Mutating a minibinder against a ComGF family competence protein

Target, from Latilactobacillus curvatus: MATTKTLTHTTQLTQMERQNINWHISMIELDRFLDDAQFISIEQANYEQQLTVAKDSKRRYTLTKTKKELVVSSTKNGYMPLFDGVSRLKMVYHEPFLELEARLSDGTAYQHECFLEAQHDTKNTD

Starting binder, 65 residues: QRELLRELYAEIEREYDILYGEITRKRRKAGDESVDPWDVYQEVKSILTDFMVDALQELRAEEQQ

In silico complex, binder last:
């Protein structure tokens, strides 16, 4: 990691550039979170989409917008805010890709594509 | 300049895993036997964001010469 600290004292990035970096890091974490997950459904509730994924037969998680936070949560009270400031979340699943769009109140729109396998074995126990 | 920015963002992913591991090990050495992955994520995000802001500012300073 080769950086010089002397260049940062008088220069300040715009809030948008910091926001872009925060989005990118949040999406790295989302990708890693979904790496061992399988798609179950996207459902519409109260004008918000909710993605449900499974990590195994017992662990299920949802990704949705709660107020202005993009949040991953579980039925066992896990709560992992990934990104703040989201006014609208849109998700589309076209196997094996989840497409994400987050719009912020300042008009910025972010897009991200995740690899997410469909759930295969829960329907077929033969 | 756009290529440099793209390369910088690609570097974040490589650094994320390294830093995540380092912070997890640091917290265990400090006596936290049950390191919460969510707390580590938040710390990694804070550190990486600051680091990347500094790196981006450095790249912009070089372009303005």
């Amino acid at each position: 990691m080769a950086t010089t600290k002397t260049l940062t004292h008088t220069t300040q990035l715009t809030q948008m550039e910091r926001q872009n970096i925060n989005w990118h890091i949040s999406m790295i974490e989302l990708d890693r979170f979904l790496d061992d997950a399988q798609f179950i459904s996207i459902e519409q509730a109260n004008y918000e989409q909710q993605l449900t994924v499974a990590k195994d037969s017992k662990r299920r998680y949802t990704l949705t917008k709660t107020k202005k936070e993009l949040v991953v949560s579980s039925t066992k009270n896990g709560y992992m805010p990934l990104f703040d400031g989201v006014s609208r979340l849109k998700m589309v699943y076209h196997e094996p890709f989840l497409e994400l769009e987050a719009r912020l109140s300042d008009g910025t729109a972010y897009q991200h594509e995740c690899f997410l396998e469909a759930q295969h074995d829960t329907k077929n126990t033969d | 300049q756009r290529e440099l920015l793209r390369e910088l963002y690609a570097e974040i992913e490589r650094e994320y895993d390294i830093l995540y591991g380092e912070i997890t090990r640091k917290r265990r050495k400090a006596g936290d036997e049950s390191v919460d992955p969510w707390d580590v994520y938040q710390e990694v995000k804070s550190i990486l964001t600051d680091f990347m802001v500094d790196a981006l500012q450095e790249l912009r300073a070089e372009e303005q010469q």

The site centers on a target helix carrying nonpolar Ile21, Ile25 and Ile28 among Glu17, Arg18, His24, Glu29 and Arg32, with the strand residues Met80 to Leu82 alongside. The starting binder meets it with two helices. Every structure and binding outcome here comes from computation, and none has been measured. All mutations are in the binder, and each mutant is made from and compared with the running best, initially the starting design.

1. Q: What does Tyr41Asn, in helix 2, do? A: Predicted affinity is lower. The tyrosine lies against target Glu29 and Leu82 and hydrogen-bonds to the Leu82 backbone, whereas asparagine offers only a hydrogen bond to Glu29. Binder Lys45 gains a salt bridge to target Glu29, but the new polar contacts apparently cannot replace the surface the ring covers.

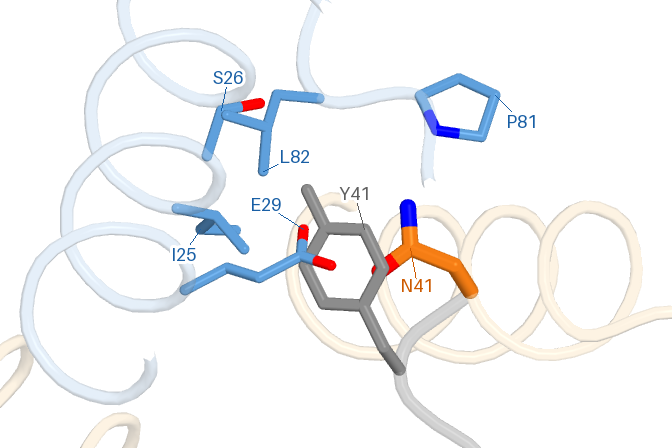
Tyr41Asn near target Glu29 and Leu82, with the old side chain gray, the new one orange and target residues blue. Dashes in these pictures mark polar contacts in a single prediction; a bond that most other predictions lack is treated as absent in the text.

2. Q: How does Met52Ile, in helix 2, fare? A: It gives far lower predicted affinity. Methionine rests against target Ile21, but the mutant cannot be placed reliably on the target, so its contacts are unknown. A flexible, unbranched chain may fit here in a way that isoleucine, branched beside the backbone, cannot.

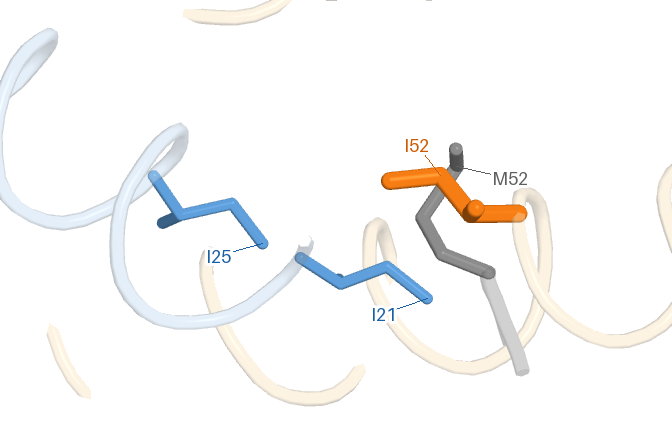
Met52Ile with target Ile21 and Ile25.

3. Q: What follows from Tyr9His/Lys45Ser, one mutation in each helix? A: Predicted affinity drops. Histidine stays against target His24 but loses the tyrosine's contact with target Ile21. Lysine reaches along target Asn22 and Ile25 and hydrogen-bonds to Ser26 and the Leu82 backbone, while the short serine only grazes Ile25. Either mutation could account for the drop.

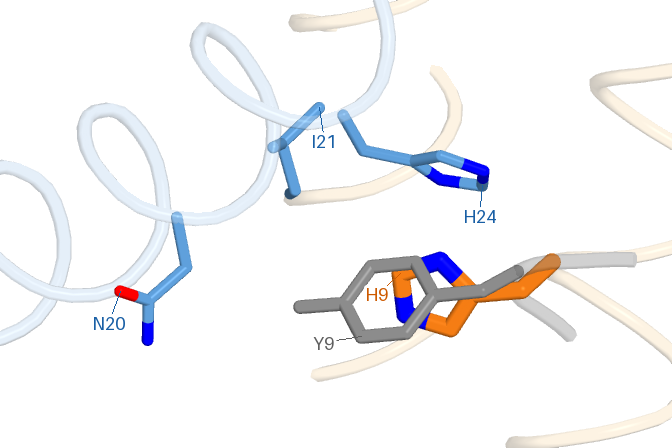
Tyr9His with target Asn20, Ile21 and His24.

4. Q: What about Ile12Val/Asp36His, in helix 1 and the loop? A: Predicted affinity is higher, and this becomes the running best. Valine gives up isoleucine's contact with target His24 and only brushes Ile25 and Ile28. Histidine just reaches target Asn77, where aspartate has no lasting partner. Elsewhere, binder Asp17 and Trp38 settle against target Arg32 and Tyr61, respectively, while binder Asp50 loses its salt bridge to target Arg18. The binder may sit a little differently, but this pair cannot show which mutation helps.

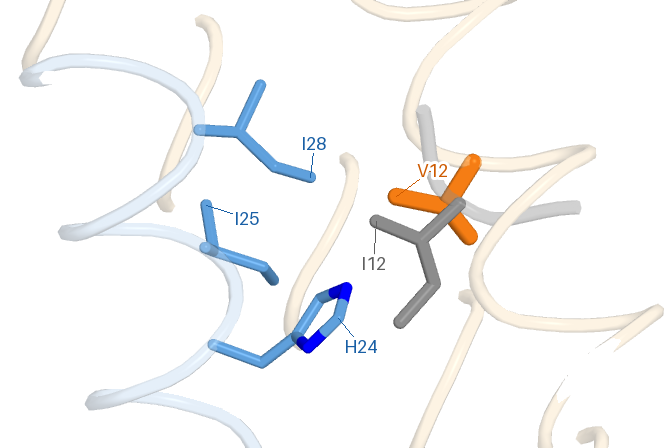
Ile12Val with target His24, Ile25 and Ile28.

5. Q: How does Tyr9Leu, in helix 1, compare? A: It is far lower in predicted affinity. Both side chains touch target His24, and the only loss is the packing of binder Asp17 against target Arg32. A flat aromatic ring may suit the histidine better than a branched aliphatic group, though the contacts do not explain so large a fall.

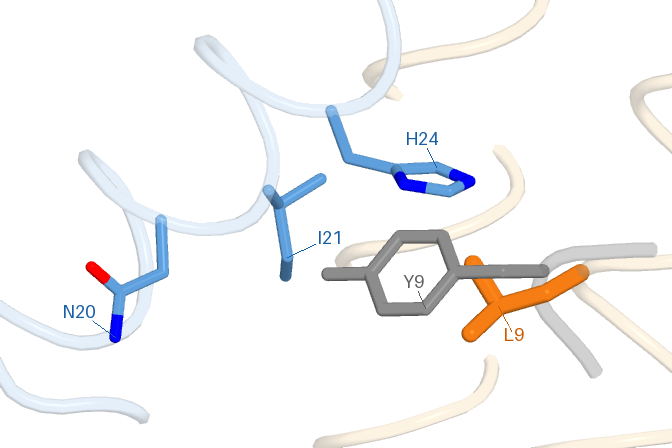
Tyr9Leu with target Asn20, Ile21 and His24.

6. Q: What is the effect of Lys45Val, in helix 2? A: Predicted affinity falls sharply. Valine keeps the contact with target Ile25 but loses Asn22 and the hydrogen bonds to target Ser26 and the Leu82 backbone. Like serine earlier, it lacks the reach and the amino group with which lysine appears to link the target's helix and strand.

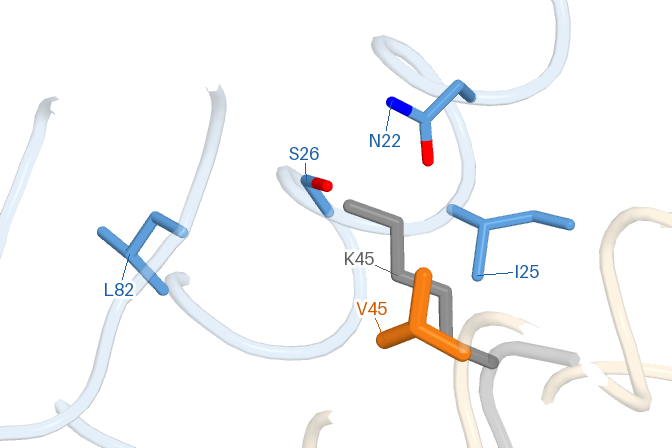
Lys45Val with target Asn22, Ile25, Ser26 and Leu82.

7. Q: What happens with Val53Phe, further along helix 2? A: The mutant has far lower predicted affinity. Valine sits against target Leu13, whereas phenylalanine meets target Thr14, Arg18 and Ile21. Binder Leu56 and Gln57 also lose hold of target Leu13. The bulky ring probably finds its new partners at the cost of the fit against that target loop.

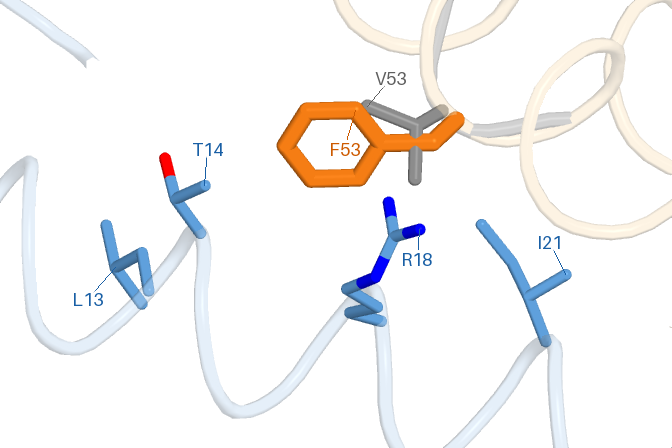
Val53Phe with target Leu13, Thr14, Arg18 and Ile21.

8. Q: And Val53Phe/Arg60Lys, both in helix 2? A: Predicted affinity is far lower. In the running best, binder Arg60 touches target Thr11, hydrogen-bonds to the Gln12 backbone and forms a salt bridge with Glu17. Lysine keeps the charge but lacks arginine's broad hydrogen-bonding tip. No dependable bound structure emerges, and since Val53Phe is costly alone, lysine's share is unknown.

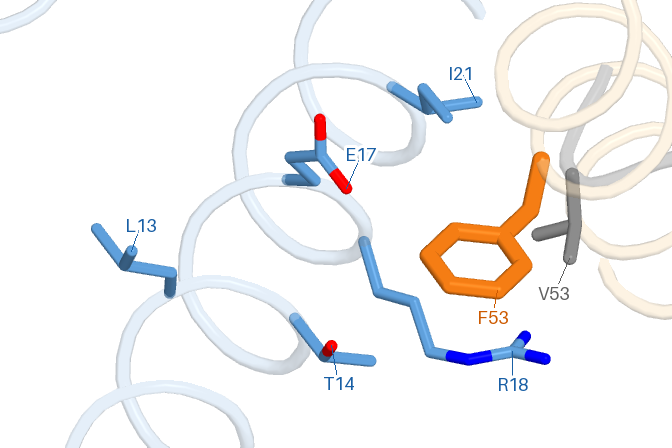
Val53Phe with target Leu13, Glu17, Arg18 and Ile21.

9. Q: How does Trp38Phe, in helix 2, turn out? A: Predicted affinity rises, making this the running best. Phenylalanine retains tryptophan's contacts with target Tyr61, Val72, Gly78, Tyr79 and Met80, and exchanges Ser73 for Phe33. Binder Tyr41 also reaches target Phe33, binder Gln42 meets target Met80, and binder Lys45 gains a salt bridge to target Glu29. The smaller ring seems to fit this largely nonpolar patch better, letting its neighbors close in.

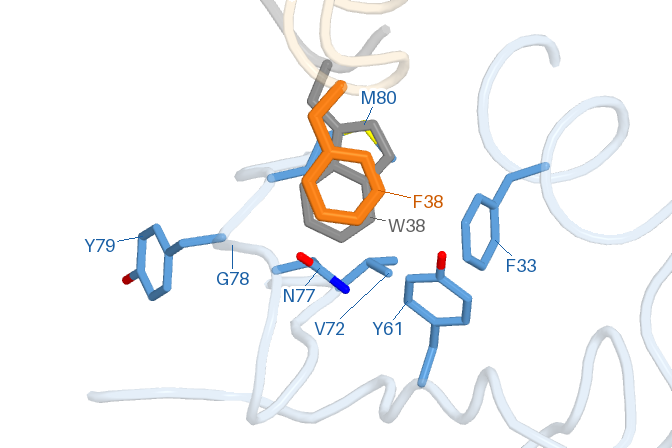
Trp38Phe with target Phe33, Tyr61, Val72, Tyr79 and Met80.

10. Q: What does Leu8Val, in helix 1, do? A: It lowers predicted affinity. Neither residue has a persistent target partner, yet other contacts disappear, including binder Leu48 with target Ile25 and binder Gln42 with target Met80. Valine favors helices less than leucine does, so an indirect effect on the binder's shape is plausible.

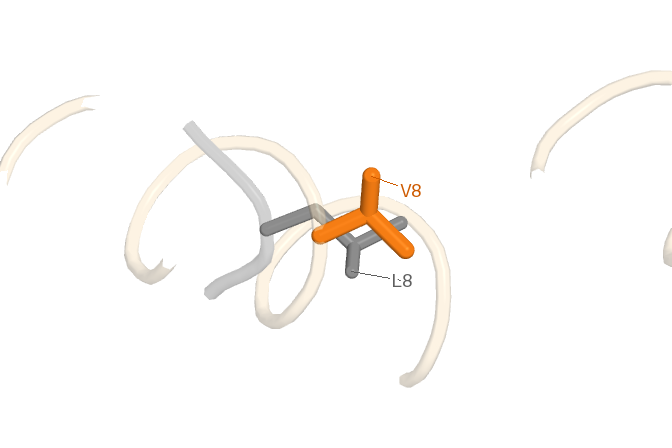
Leu8Val, with no target residue near enough to draw.

11. Q: What comes of Tyr9Leu/Gln42Pro? A: Predicted affinity is much lower. Leucine still touches target His24. Proline loses glutamine's contact with target Met80 and its hydrogen bonds to target Glu29 and the Pro81 backbone, and binder Lys45 loses its salt bridge. Lacking a backbone NH, proline may also distort helix 2, but Tyr9Leu has already caused a large fall alone, so the blame cannot be divided.

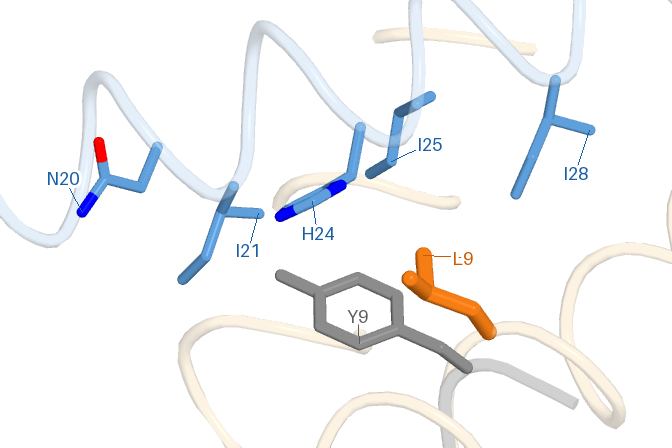
Tyr9Leu with target Ile21, His24, Ile25 and Ile28.

12. Q: How does the reversal Val12Ile fare? A: Predicted affinity comes out lower. Valine lightly touches target Ile25 and Ile28, and isoleucine only Ile28. Binder Tyr41, Gln42 and Lys45 lose the contacts they gained with Trp38Phe. This isolates a benefit of valine in the present design, perhaps because an extra methyl group alters how the helices sit on the target.

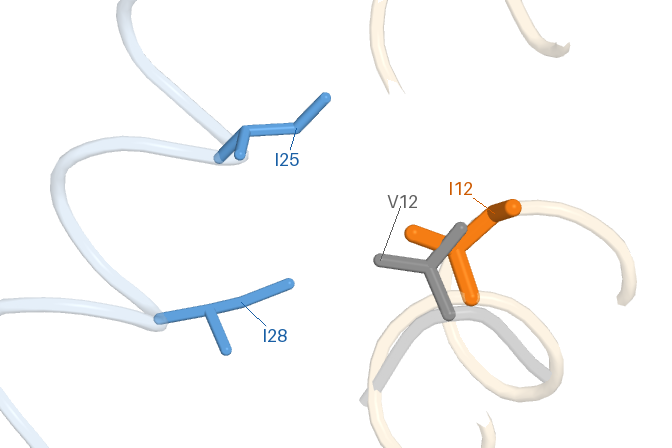
Val12Ile with target Ile25 and Ile28.

13. Q: What is the result of Tyr9Leu/Tyr41Phe? A: The pair has lower predicted affinity. Leucine remains against target His24. Phenylalanine keeps the tyrosine's contacts with target Glu29 and Met80 but not Phe33, and the salt bridge from binder Lys45 to target Glu29 disappears. The hydroxyl of binder Tyr41 may help organize this area, though Tyr9Leu could explain the outcome by itself.

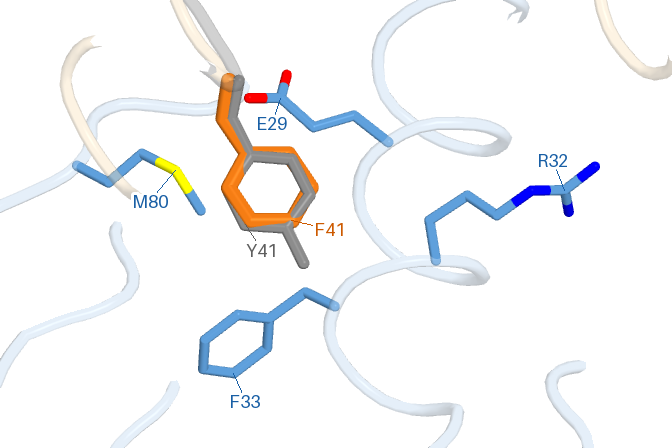
Tyr41Phe with target Glu29, Arg32, Phe33 and Met80.

14. Q: What about Met52Arg/Val53Ile, adjacent in helix 2? A: Predicted affinity goes down. Arginine only skims target Ile21 and Ile25, replacing methionine's nonpolar contact with Ile21 and bringing a charge to a greasy surface. Isoleucine leaves target Leu13 for Arg18 and Ile21, much as phenylalanine does at this position. Both changes could plausibly contribute.

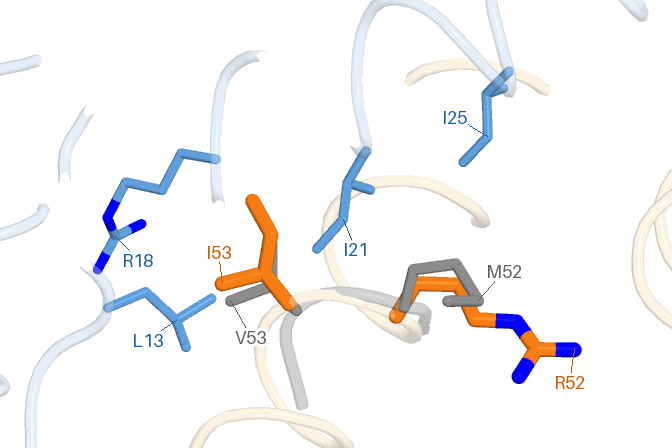
Met52Arg/Val53Ile with target Leu13, Arg18, Ile21 and Ile25.

15. Q: How does Tyr9Phe/His36Val compare? A: Its predicted affinity is lower. Phenylalanine keeps target His24 and adds Ile21, while valine, like histidine, just reaches target Asn77. Binder Phe38 also gains contact with that asparagine. These contacts do not explain the decline, which could involve the missing hydroxyl, the altered loop or both.

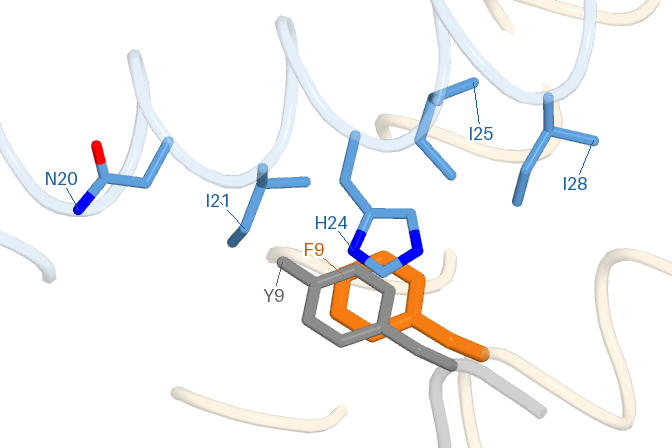
Tyr9Phe with target Asn20, Ile21 and His24.

16. Q: What happens with Tyr16Phe, in helix 1? A: Predicted affinity is higher, and the mutant becomes the running best. Both rings lie against target Ile28, Glu29 and Arg32, while binder Gln42 loses its contacts with target Met80 and Pro81. No new contact explains the gain. The tyrosine's initial hydrogen bond to target Glu29 is already absent, so removing the hydroxyl may spare the cost of partly burying an unpaired polar group.

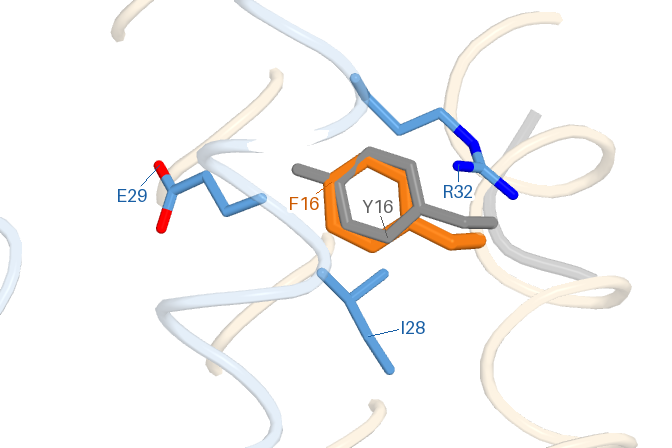
Tyr16Phe with target Ile28, Glu29 and Arg32.

17. Q: What does Tyr9Leu do in this background? A: Predicted affinity is lower. Leucine and tyrosine both contact target His24 and nothing changes elsewhere, so the contacts give no clear reason. The result agrees with the earlier inference that tyrosine's ring, and possibly its hydroxyl, suits this histidine.

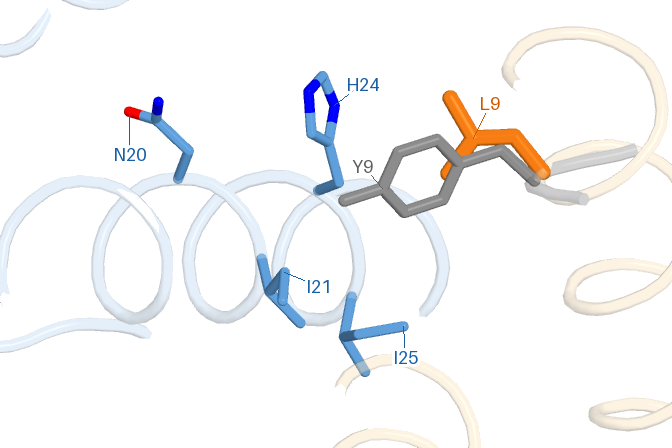
Tyr9Leu with target Asn20, Ile21, His24 and Ile25.

The best design overall is mutant 16, which carries Ile12Val/Tyr16Phe/Asp36His/Trp38Phe and has far higher predicted affinity than the start.

Final binder: QRELLRELYAEVEREFDILYGEITRKRRKAGDESVHPFDVYQEVKSILTDFMVDALQELRAEEQQ

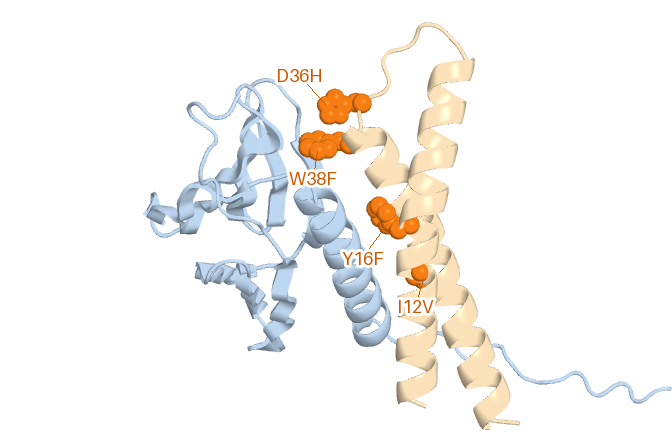
The final complex, with the target pale blue, the binder pale orange and side chains that differ from the start as orange spheres.

On binder helix 1, the predictions favor tyrosine at 9 against target His24, a small valine at 12, and phenylalanine at 16 across target Ile28, Glu29 and Arg32. Binder Glu13 and Asp17 form modelled salt bridges with target Arg32, though neither is varied. In the loop, binder His36 ends up hydrogen-bonded to the target Asn77 backbone, but its own contribution is never isolated.

On binder helix 2, they favor phenylalanine over tryptophan at 38 for the patch around target Phe33, Tyr61 and Met80, with tyrosine beside it at 41. Lysine at 45 supplies the length and charge to reach target Ser26, Glu29 and the Leu82 backbone. Further along, flexible methionine at 52 covers target Ile21, compact valine at 53 meets target Leu13, and arginine at 60 pairs with target Glu17.

The predictions argue against leucine at binder position 9, short side chains at 41 or 45, extra bulk at 12 or 53, and branching beside the backbone at 8 or 52. Proline at 42 and a charge at 52 also look unfavorable, although each appears only in a double mutant.